Stepwise changes to a nanobody against archaeal ribosomal protein eL18

The target is the large ribosomal subunit protein eL18 from Archaea.

Target sequence: MAPKRIDRKSNAHLQSLVGSLKQAARENEAPVWKAVAGRLESPAQTWPSINISRLERHAEAKATVVVPGKLLGAGAISKPLTVGAFSFSAAAREKVEAAGGSCLSLPEMLEAHPKGAGVRLMG

Starting nanobody, numbered sequentially along its chain: QVQLQESGGGLVQAGGSLRLSCAASGHTGSIFRMGWFRQAPGKEREFVGAISIFISKRSYADSVKDRFTISRDNAKNTVYLEMNNLKPEDTAVYYCAATLGYVRNPKDEGNYDYWGQGTQVTVSS

Co-folded model of the target and the binder:
Amino acid sequence: MAPKRIDRKSNAHLQSLVGSLKQAARENEAPVWKAVAGRLESPAQTWPSINISRLERHAEAKATVVVPGKLLGAGAISKPLTVGAFSFSAAAREKVEAAGGSCLSLPEMLEAHPKGAGVRLMG
Amino acid sequence: QVQLQESGGGLVQAGGSLRLSCAASGHTGSIFRMGWFRQAPGKEREFVGAISIFISKRSYADSVKDRFTISRDNAKNTVYLEMNNLKPEDTAVYYCAATLGYVRNPKDEGNYDYWGQGTQVTVSS
């Protein structure tokens, strides 16, 4: 069964975010933001949900990572990362911050890194 | 819908200080930037300064750099314009404005979606 489109009212906030990512991608020549926008345009059921264990396996300390979906709290993380995501479970946020990292919303990540330099897409 | 309310304007002597406030209410979660503009009689409205809501990055017009400071109180959804060493040429109606969504150029008034009614600042010599 094909995923459903995001409903119109919840979509208003999402549409604003997608528009902002696309505008930043054009104005700053930042393909990572176009990629994030493209992932968020698909139905929310298809968005990645990744656990912090995947961050520990694949990201080096002090890396900047963006997840176009949800970060979940299964596993452990021992290194400081800057992580942007559409949403974070409470456990994921706690564990990332306890390891010396930061959890940023997608608007926060976009404004902190408008050119997307060094931002790694995961998921 | 977002509503912006300025306060704190008034009459002040040259060299004095004044603090303006802009309280945002309504659906404020999508505000990326709040800015201050001013319009003197017979002149076009001009940029004064702005602050990114998400990362607290500030920018200022050259004419007010080092004299004006923007700060904010996240708990109150309020942005302040602290004006020091005021000059008669600072006399204007000051407007608070807000952008929804990403904006590369904070100085372009056309990028701001919501505006307050303005507050008068008069600097006497």

All structures here are modelled, and every ranking is a prediction drawn from them rather than a measurement.

Step 1. The starting nanobody, the initial reference, receives histidine in place of Gly29, tyrosine in place of Phe32 and methionine in place of Phe54. In CDR1, Gly29 grazes target His13 and Phe32 rests on target Ser20, Pro107 and Glu111; in CDR2, Phe54 lies against target Pro107 and Glu108. The variant ranks far worse. It has no reliable placement on the target, and no single change can be blamed.

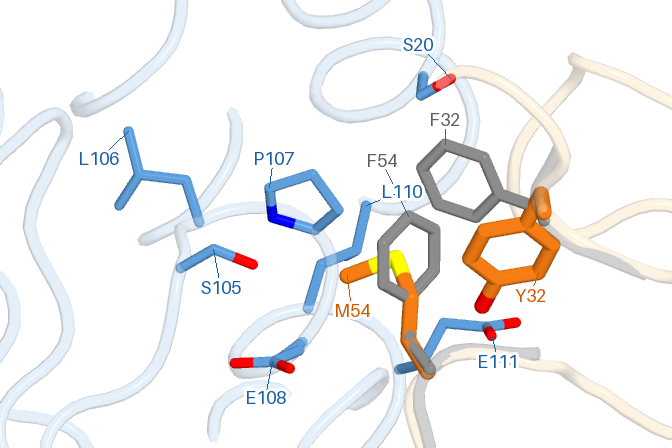
Methionine in place of Phe54 and tyrosine in place of Phe32, overlaid on the earlier pose, with old side chains gray, new ones orange and target residues, including Ser20, Pro107 and Glu111, blue. Only one of the repeated predictions is pictured each time, with dashes for its possible hydrogen bonds; a bond that most other predictions lack is treated as absent in the text.

Step 2. The binder takes leucine in place of Ser30, isoleucine in place of Phe32 and glutamine in place of Phe54. Ser30, in CDR1, brushes target His13, and both rings touch target Pro107. The ranking is much worse, and no convincing complex forms. Losing both aromatics may be responsible, although the changes are not separated.

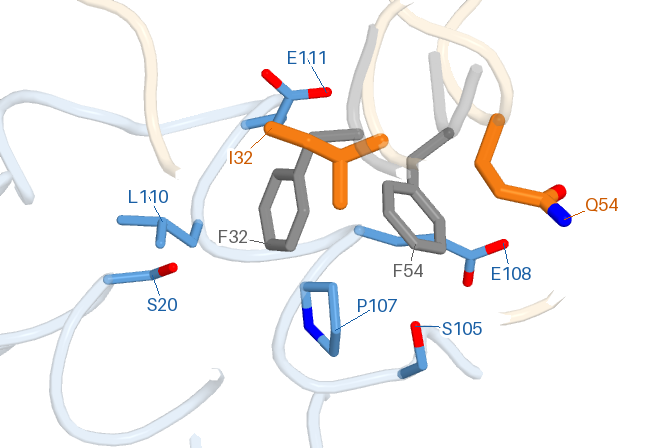
Glutamine in place of Phe54 and isoleucine in place of Phe32, overlaid on the earlier pose near target Ser20, Pro107 and Glu108.

Step 3. The only change is tryptophan in place of Phe54, which contacts target Pro107 and Glu108. This design ranks far worse. Its placement is uncertain, possibly because the larger indole does not fit where the phenyl ring sits.

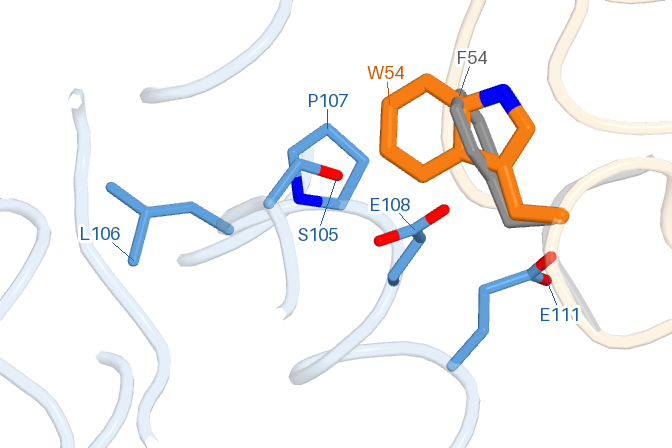
Tryptophan in place of Phe54, overlaid on the earlier pose near target Pro107 and Glu108.

Step 4. This step combines tyrosine in place of Ser30, glutamine in place of Phe32 and valine in place of Ser52. Ser30 skims target His13, Phe32 meets target Ser20, Pro107 and Glu111, and Ser52 of CDR2 hydrogen-bonds to that glutamate. The combination ranks far worse and yields no dependable pose. Valine's side chain cannot hydrogen-bond and glutamine lacks a ring, so either may contribute.

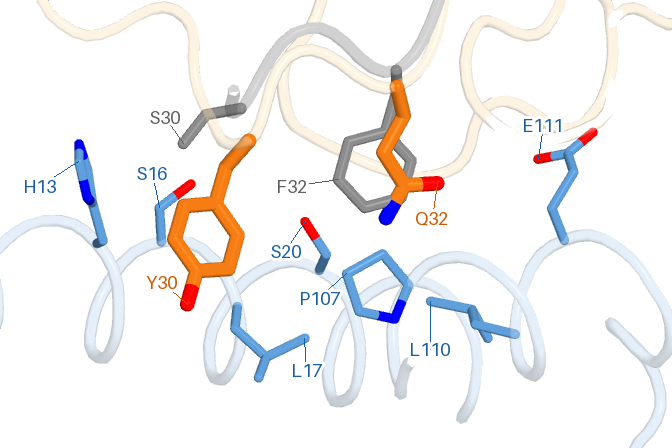
Glutamine in place of Phe32 and tyrosine in place of Ser30, near target His13, Ser16, Ser20 and Glu111.

Step 5. CDR1 receives proline in place of Gly29, which lightly touches target His13. The ranking is about the same, and the reference stands. Proline keeps the same marginal contact, suggesting that this peripheral position does not need glycine's flexibility.

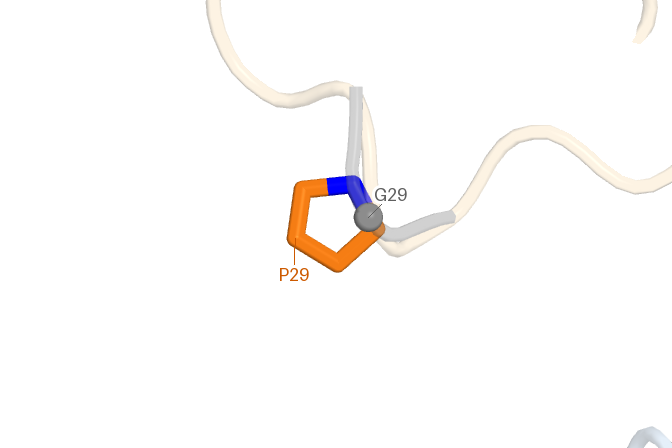
Proline in place of Gly29, with no target residue close enough to draw.

Step 6. CDR3 receives arginine in place of Thr99, which has no lasting contact with the target. The variant ranks far better and becomes the reference. Arg99 hydrogen-bonds to target Gln23, and binder Arg104 gains a backbone hydrogen bond with target Glu27. The long side chain probably reaches a polar partner that threonine cannot.

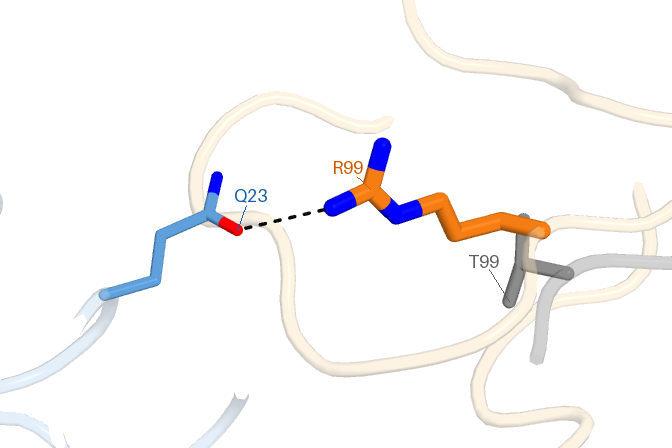
Arginine in place of Thr99, with target Gln23.

Step 7. The change is aspartate in place of Gly101, a CDR3 residue in faint contact with target Ser20. It ranks much worse than the reference. No credible pose emerges; a carboxylate may be costly to bury so close to the target helix.

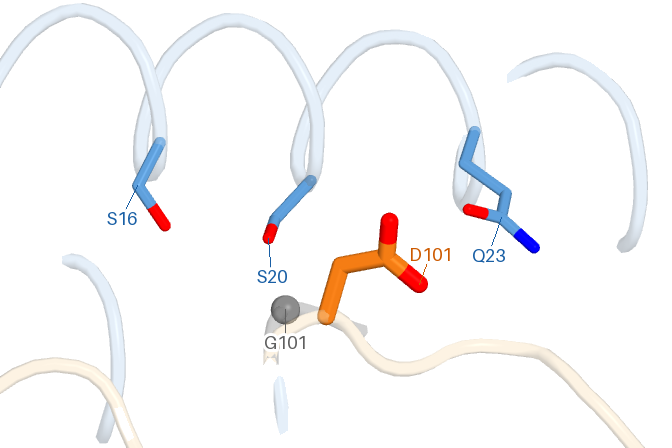
Aspartate in place of Gly101, overlaid on the earlier pose near target Ser16, Ser20 and Gln23.

Step 8. The binder takes glutamine in place of Arg99, the hydrogen-bond partner of target Gln23. The result ranks far worse, with no reliable placement. Since threonine and glutamine both trail arginine, polarity alone seems insufficient, and length or positive charge probably matters.

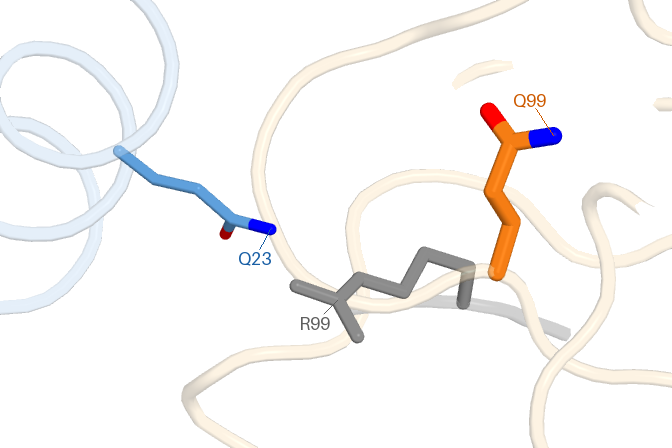
Glutamine in place of Arg99, with target Gln23.

Step 9. This step puts tyrosine in place of Phe32, asparagine in place of Ser52 and tryptophan in place of Phe54. The old rings both lean on target Pro107, while the serine bonds to target Glu111. Together the changes rank far worse. Tyr32 and Asn52 each hydrogen-bond to Glu111, Trp54 lies on target Ser16, Leu17, Ser20 and Pro107, and binder Ile55 also reaches Pro107. However, binder Arg99 loses target Gln23 and binder Tyr102 loses target Pro114. Given step 3, the indole may be displacing the binder at the expense of CDR3.

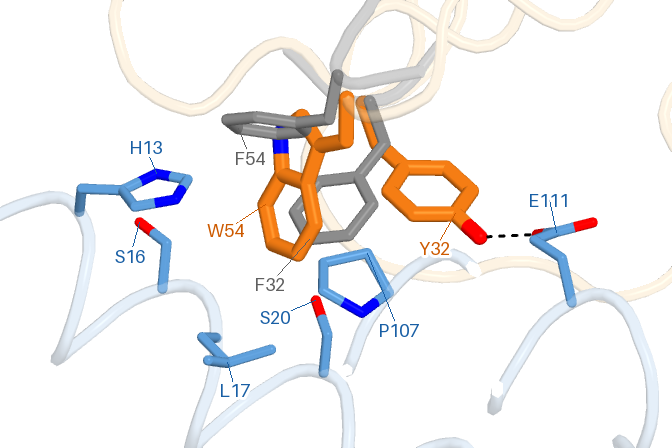
Tryptophan in place of Phe54 and tyrosine in place of Phe32 near target Leu17, Pro107 and Glu111, with the old binder overlaid on the new pose.

Step 10. CDR2 receives glutamine in place of Ile55, which sits against target Glu108, Glu111 and Ala112. A much worse ranking follows. Gln55 bonds to the backbone of Glu108 and still touches the other two, but binder Ser52 loses its bond to Glu111. The new polar contact apparently cannot make up for that bond and isoleucine's nonpolar surface.

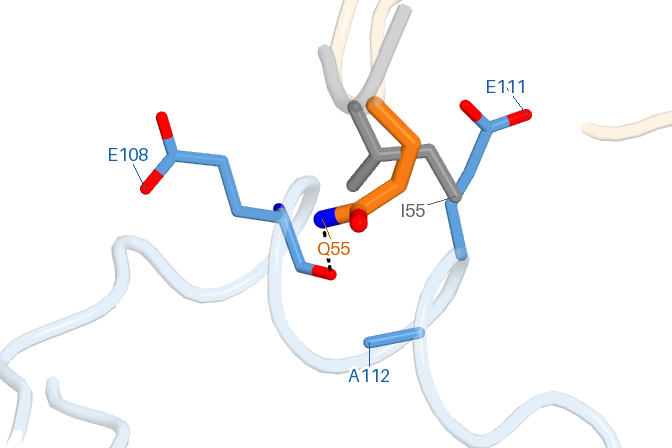
Glutamine in place of Ile55, with target Glu108, Glu111 and Ala112.

Step 11. The change is alanine in place of Ser30, which in the current reference hydrogen-bonds to target Ser16. The variant ranks about level and is not kept. Alanine only grazes Ser16, and binder Ile55 loses contact with target Glu108, so neither interaction appears essential.

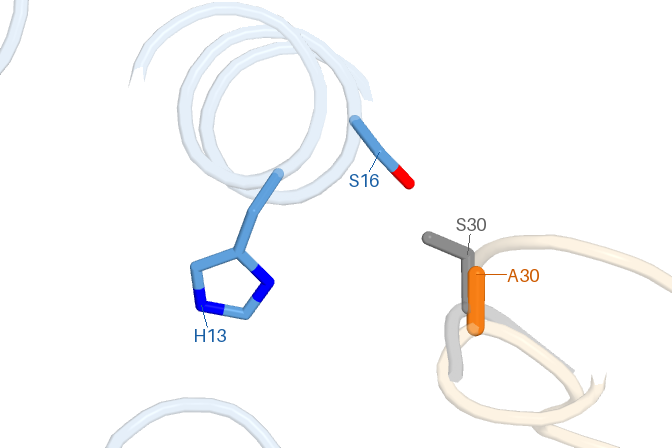
Alanine in place of Ser30, with target His13 and Ser16.

Step 12. CDR1 takes leucine in place of Arg33, which forms a salt bridge with target Glu111. The ranking hardly moves, and the reference keeps arginine. Leucine makes no persistent target contact. The salt bridge may add little because its attraction is offset by the cost of desolvating the charges.

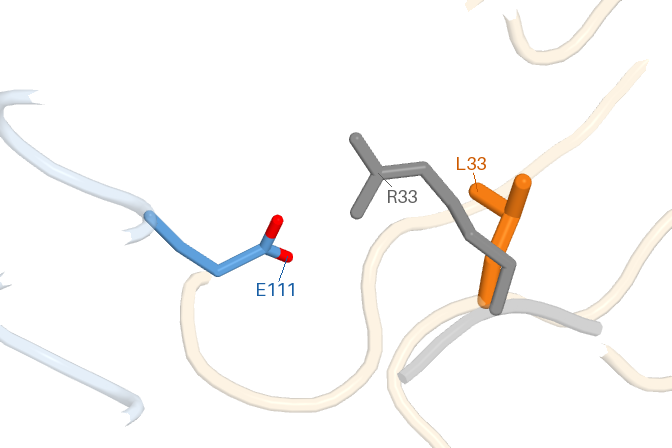
Leucine in place of Arg33, with target Glu111.

Step 13. The binder receives leucine in place of Phe32, whose ring meets target Ser20, Pro107 and Glu111. This ranks far worse, and the binder cannot be placed with confidence. Hydrophobicity alone seems inadequate here; the site probably favors a broad, flat ring.

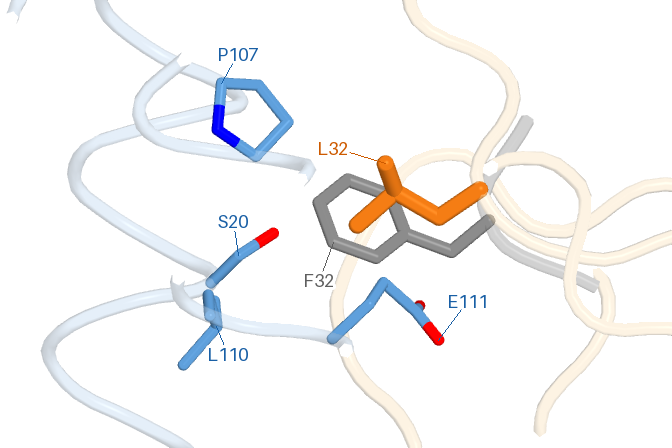
Leucine in place of Phe32, with target Ser20, Pro107, Leu110 and Glu111.

Step 14. The sole change is asparagine in place of Ser52, which hydrogen-bonds to target Glu111. The design ranks much worse and lacks a trustworthy pose. Asparagine can make that bond, as in step 9, so the difficulty may be fitting its longer side chain into this particular arrangement.

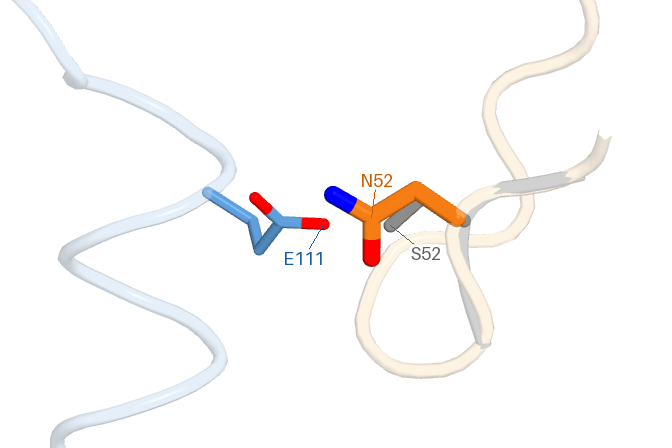
Asparagine in place of Ser52, overlaid on the earlier pose near target Glu111.

Step 15. This step joins asparagine in place of Ser52 with valine in place of Gly101 and tryptophan in place of Tyr102. Ser52 bonds to target Glu111, and Gly101 skims target Ser20. Tyr102 covers target Ser20, Gln23, Ala24, Leu110 and Pro114, with a hydrogen bond to target Asn28 and a backbone one to Ser20. The variant ranks better, and all three changes enter the reference. Asn52 bonds to Glu111, Val101 settles on target Gly19 and Ser20, and Trp102 keeps the tyrosine's contacts except Asn28 while adding target Glu27. Elsewhere in the binder, Phe54 gains target His13 and Ser16, Ser30 switches to a backbone bond with Ser16, and Phe32 leaves target Pro107 and Glu111. Since asparagine alone ranks far worse, fuller CDR3 packing probably drives the gain and may make room for it, but the roles of valine and tryptophan cannot be separated.

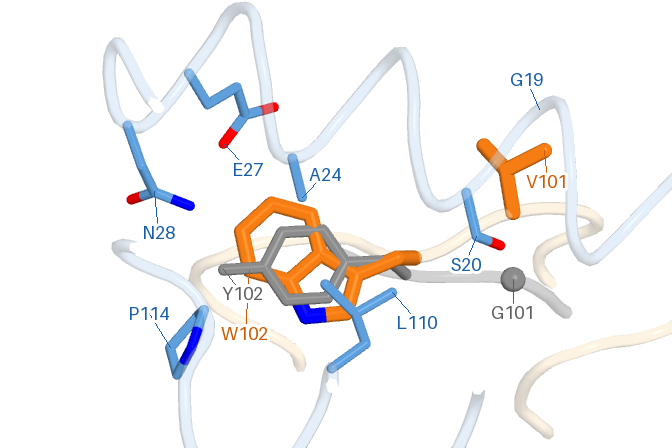
Tryptophan in place of Tyr102 and valine in place of Gly101, near target Gly19, Ser20, Ala24, Glu27 and Leu110.

Step 16. CDR3 receives proline in place of Leu100, which makes a backbone hydrogen bond with target Ser16. The ranking is far worse. That bond survives and binder Lys57 gains contact with target Glu111, so the contacts do not explain the result. Proline may restrict the loop unfavorably.

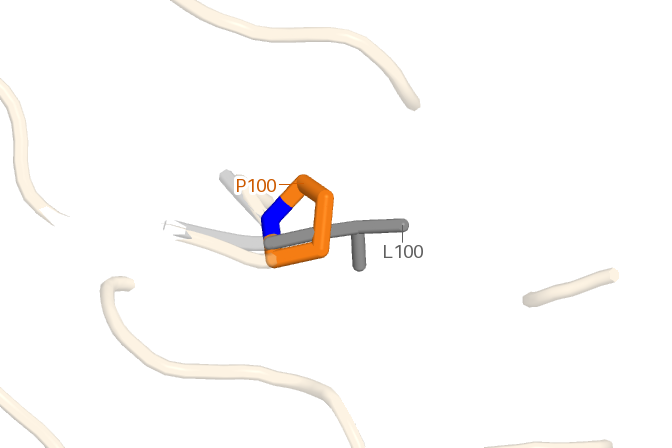
Proline in place of Leu100, with no target residue close enough to draw.

Step 17. The change is tyrosine in place of Phe32, which now rests only on target Ser20. It ranks better and is carried forward. The ring stays on Ser20 and gains a hydrogen bond to target Glu111, the likely source of the benefit. In steps 1 and 9, the accompanying changes or the earlier background may have masked this effect.

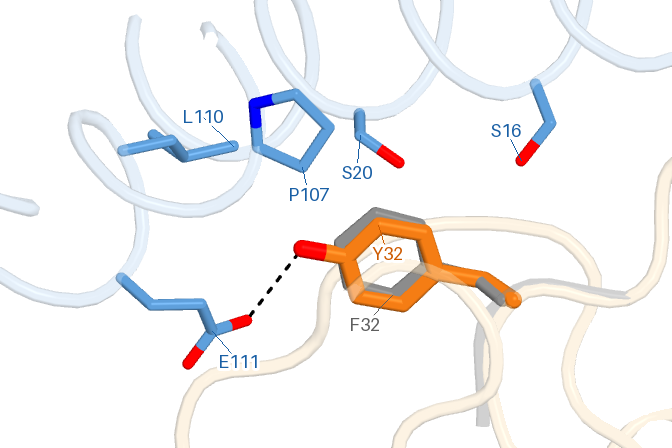
Tyrosine in place of Phe32, near target Ser20, Pro107 and Glu111.

The best design carries Tyr32, Asn52, Arg99, Val101 and Trp102. It ranks far better than the start, and its interface is predicted with confidence.

Final sequence: QVQLQESGGGLVQAGGSLRLSCAASGHTGSIYRMGWFRQAPGKEREFVGAINIFISKRSYADSVKDRFTISRDNAKNTVYLEMNNLKPEDTAVYYCAARLVWVRNPKDEGNYDYWGQGTQVTVSS

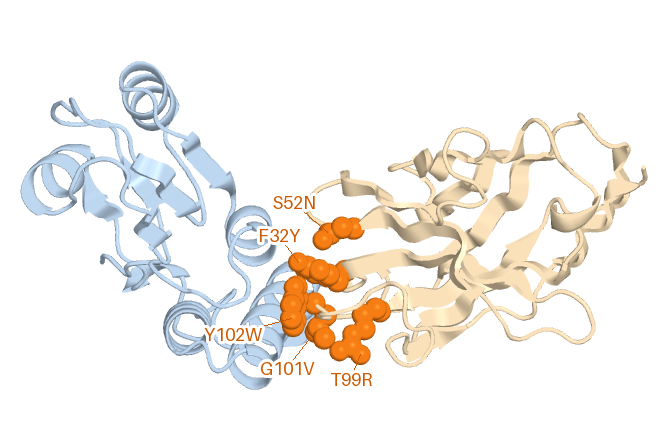
The final complex, with the target pale blue, the binder pale orange and side chains that differ from the start as orange spheres.

The predictions favor nonpolar packing on the target's helices, supported by hydrogen bonds. In CDR3, this means a large aromatic at 102 over target Ala24 and Leu110, paired with valine at 101 against target Gly19 and Ser20. Arginine is preferred at binder position 99, although its bond to target Gln23 is not among the final contacts. In CDR1 and CDR2, the favored residues are an aromatic at 32, phenylalanine at 54 and isoleucine at 55, the last two against target Pro107. Hydrogen-bond donors at 32 and 52 serve target Glu111, though asparagine at 52 is favored only alongside the changes at 101 and 102.

Binder positions 29, 30 and 33 tolerate the single changes tried. The predictions argue against leucine at 32, tryptophan at 54, glutamine at 55 or 99, proline at 100 and aspartate at 101.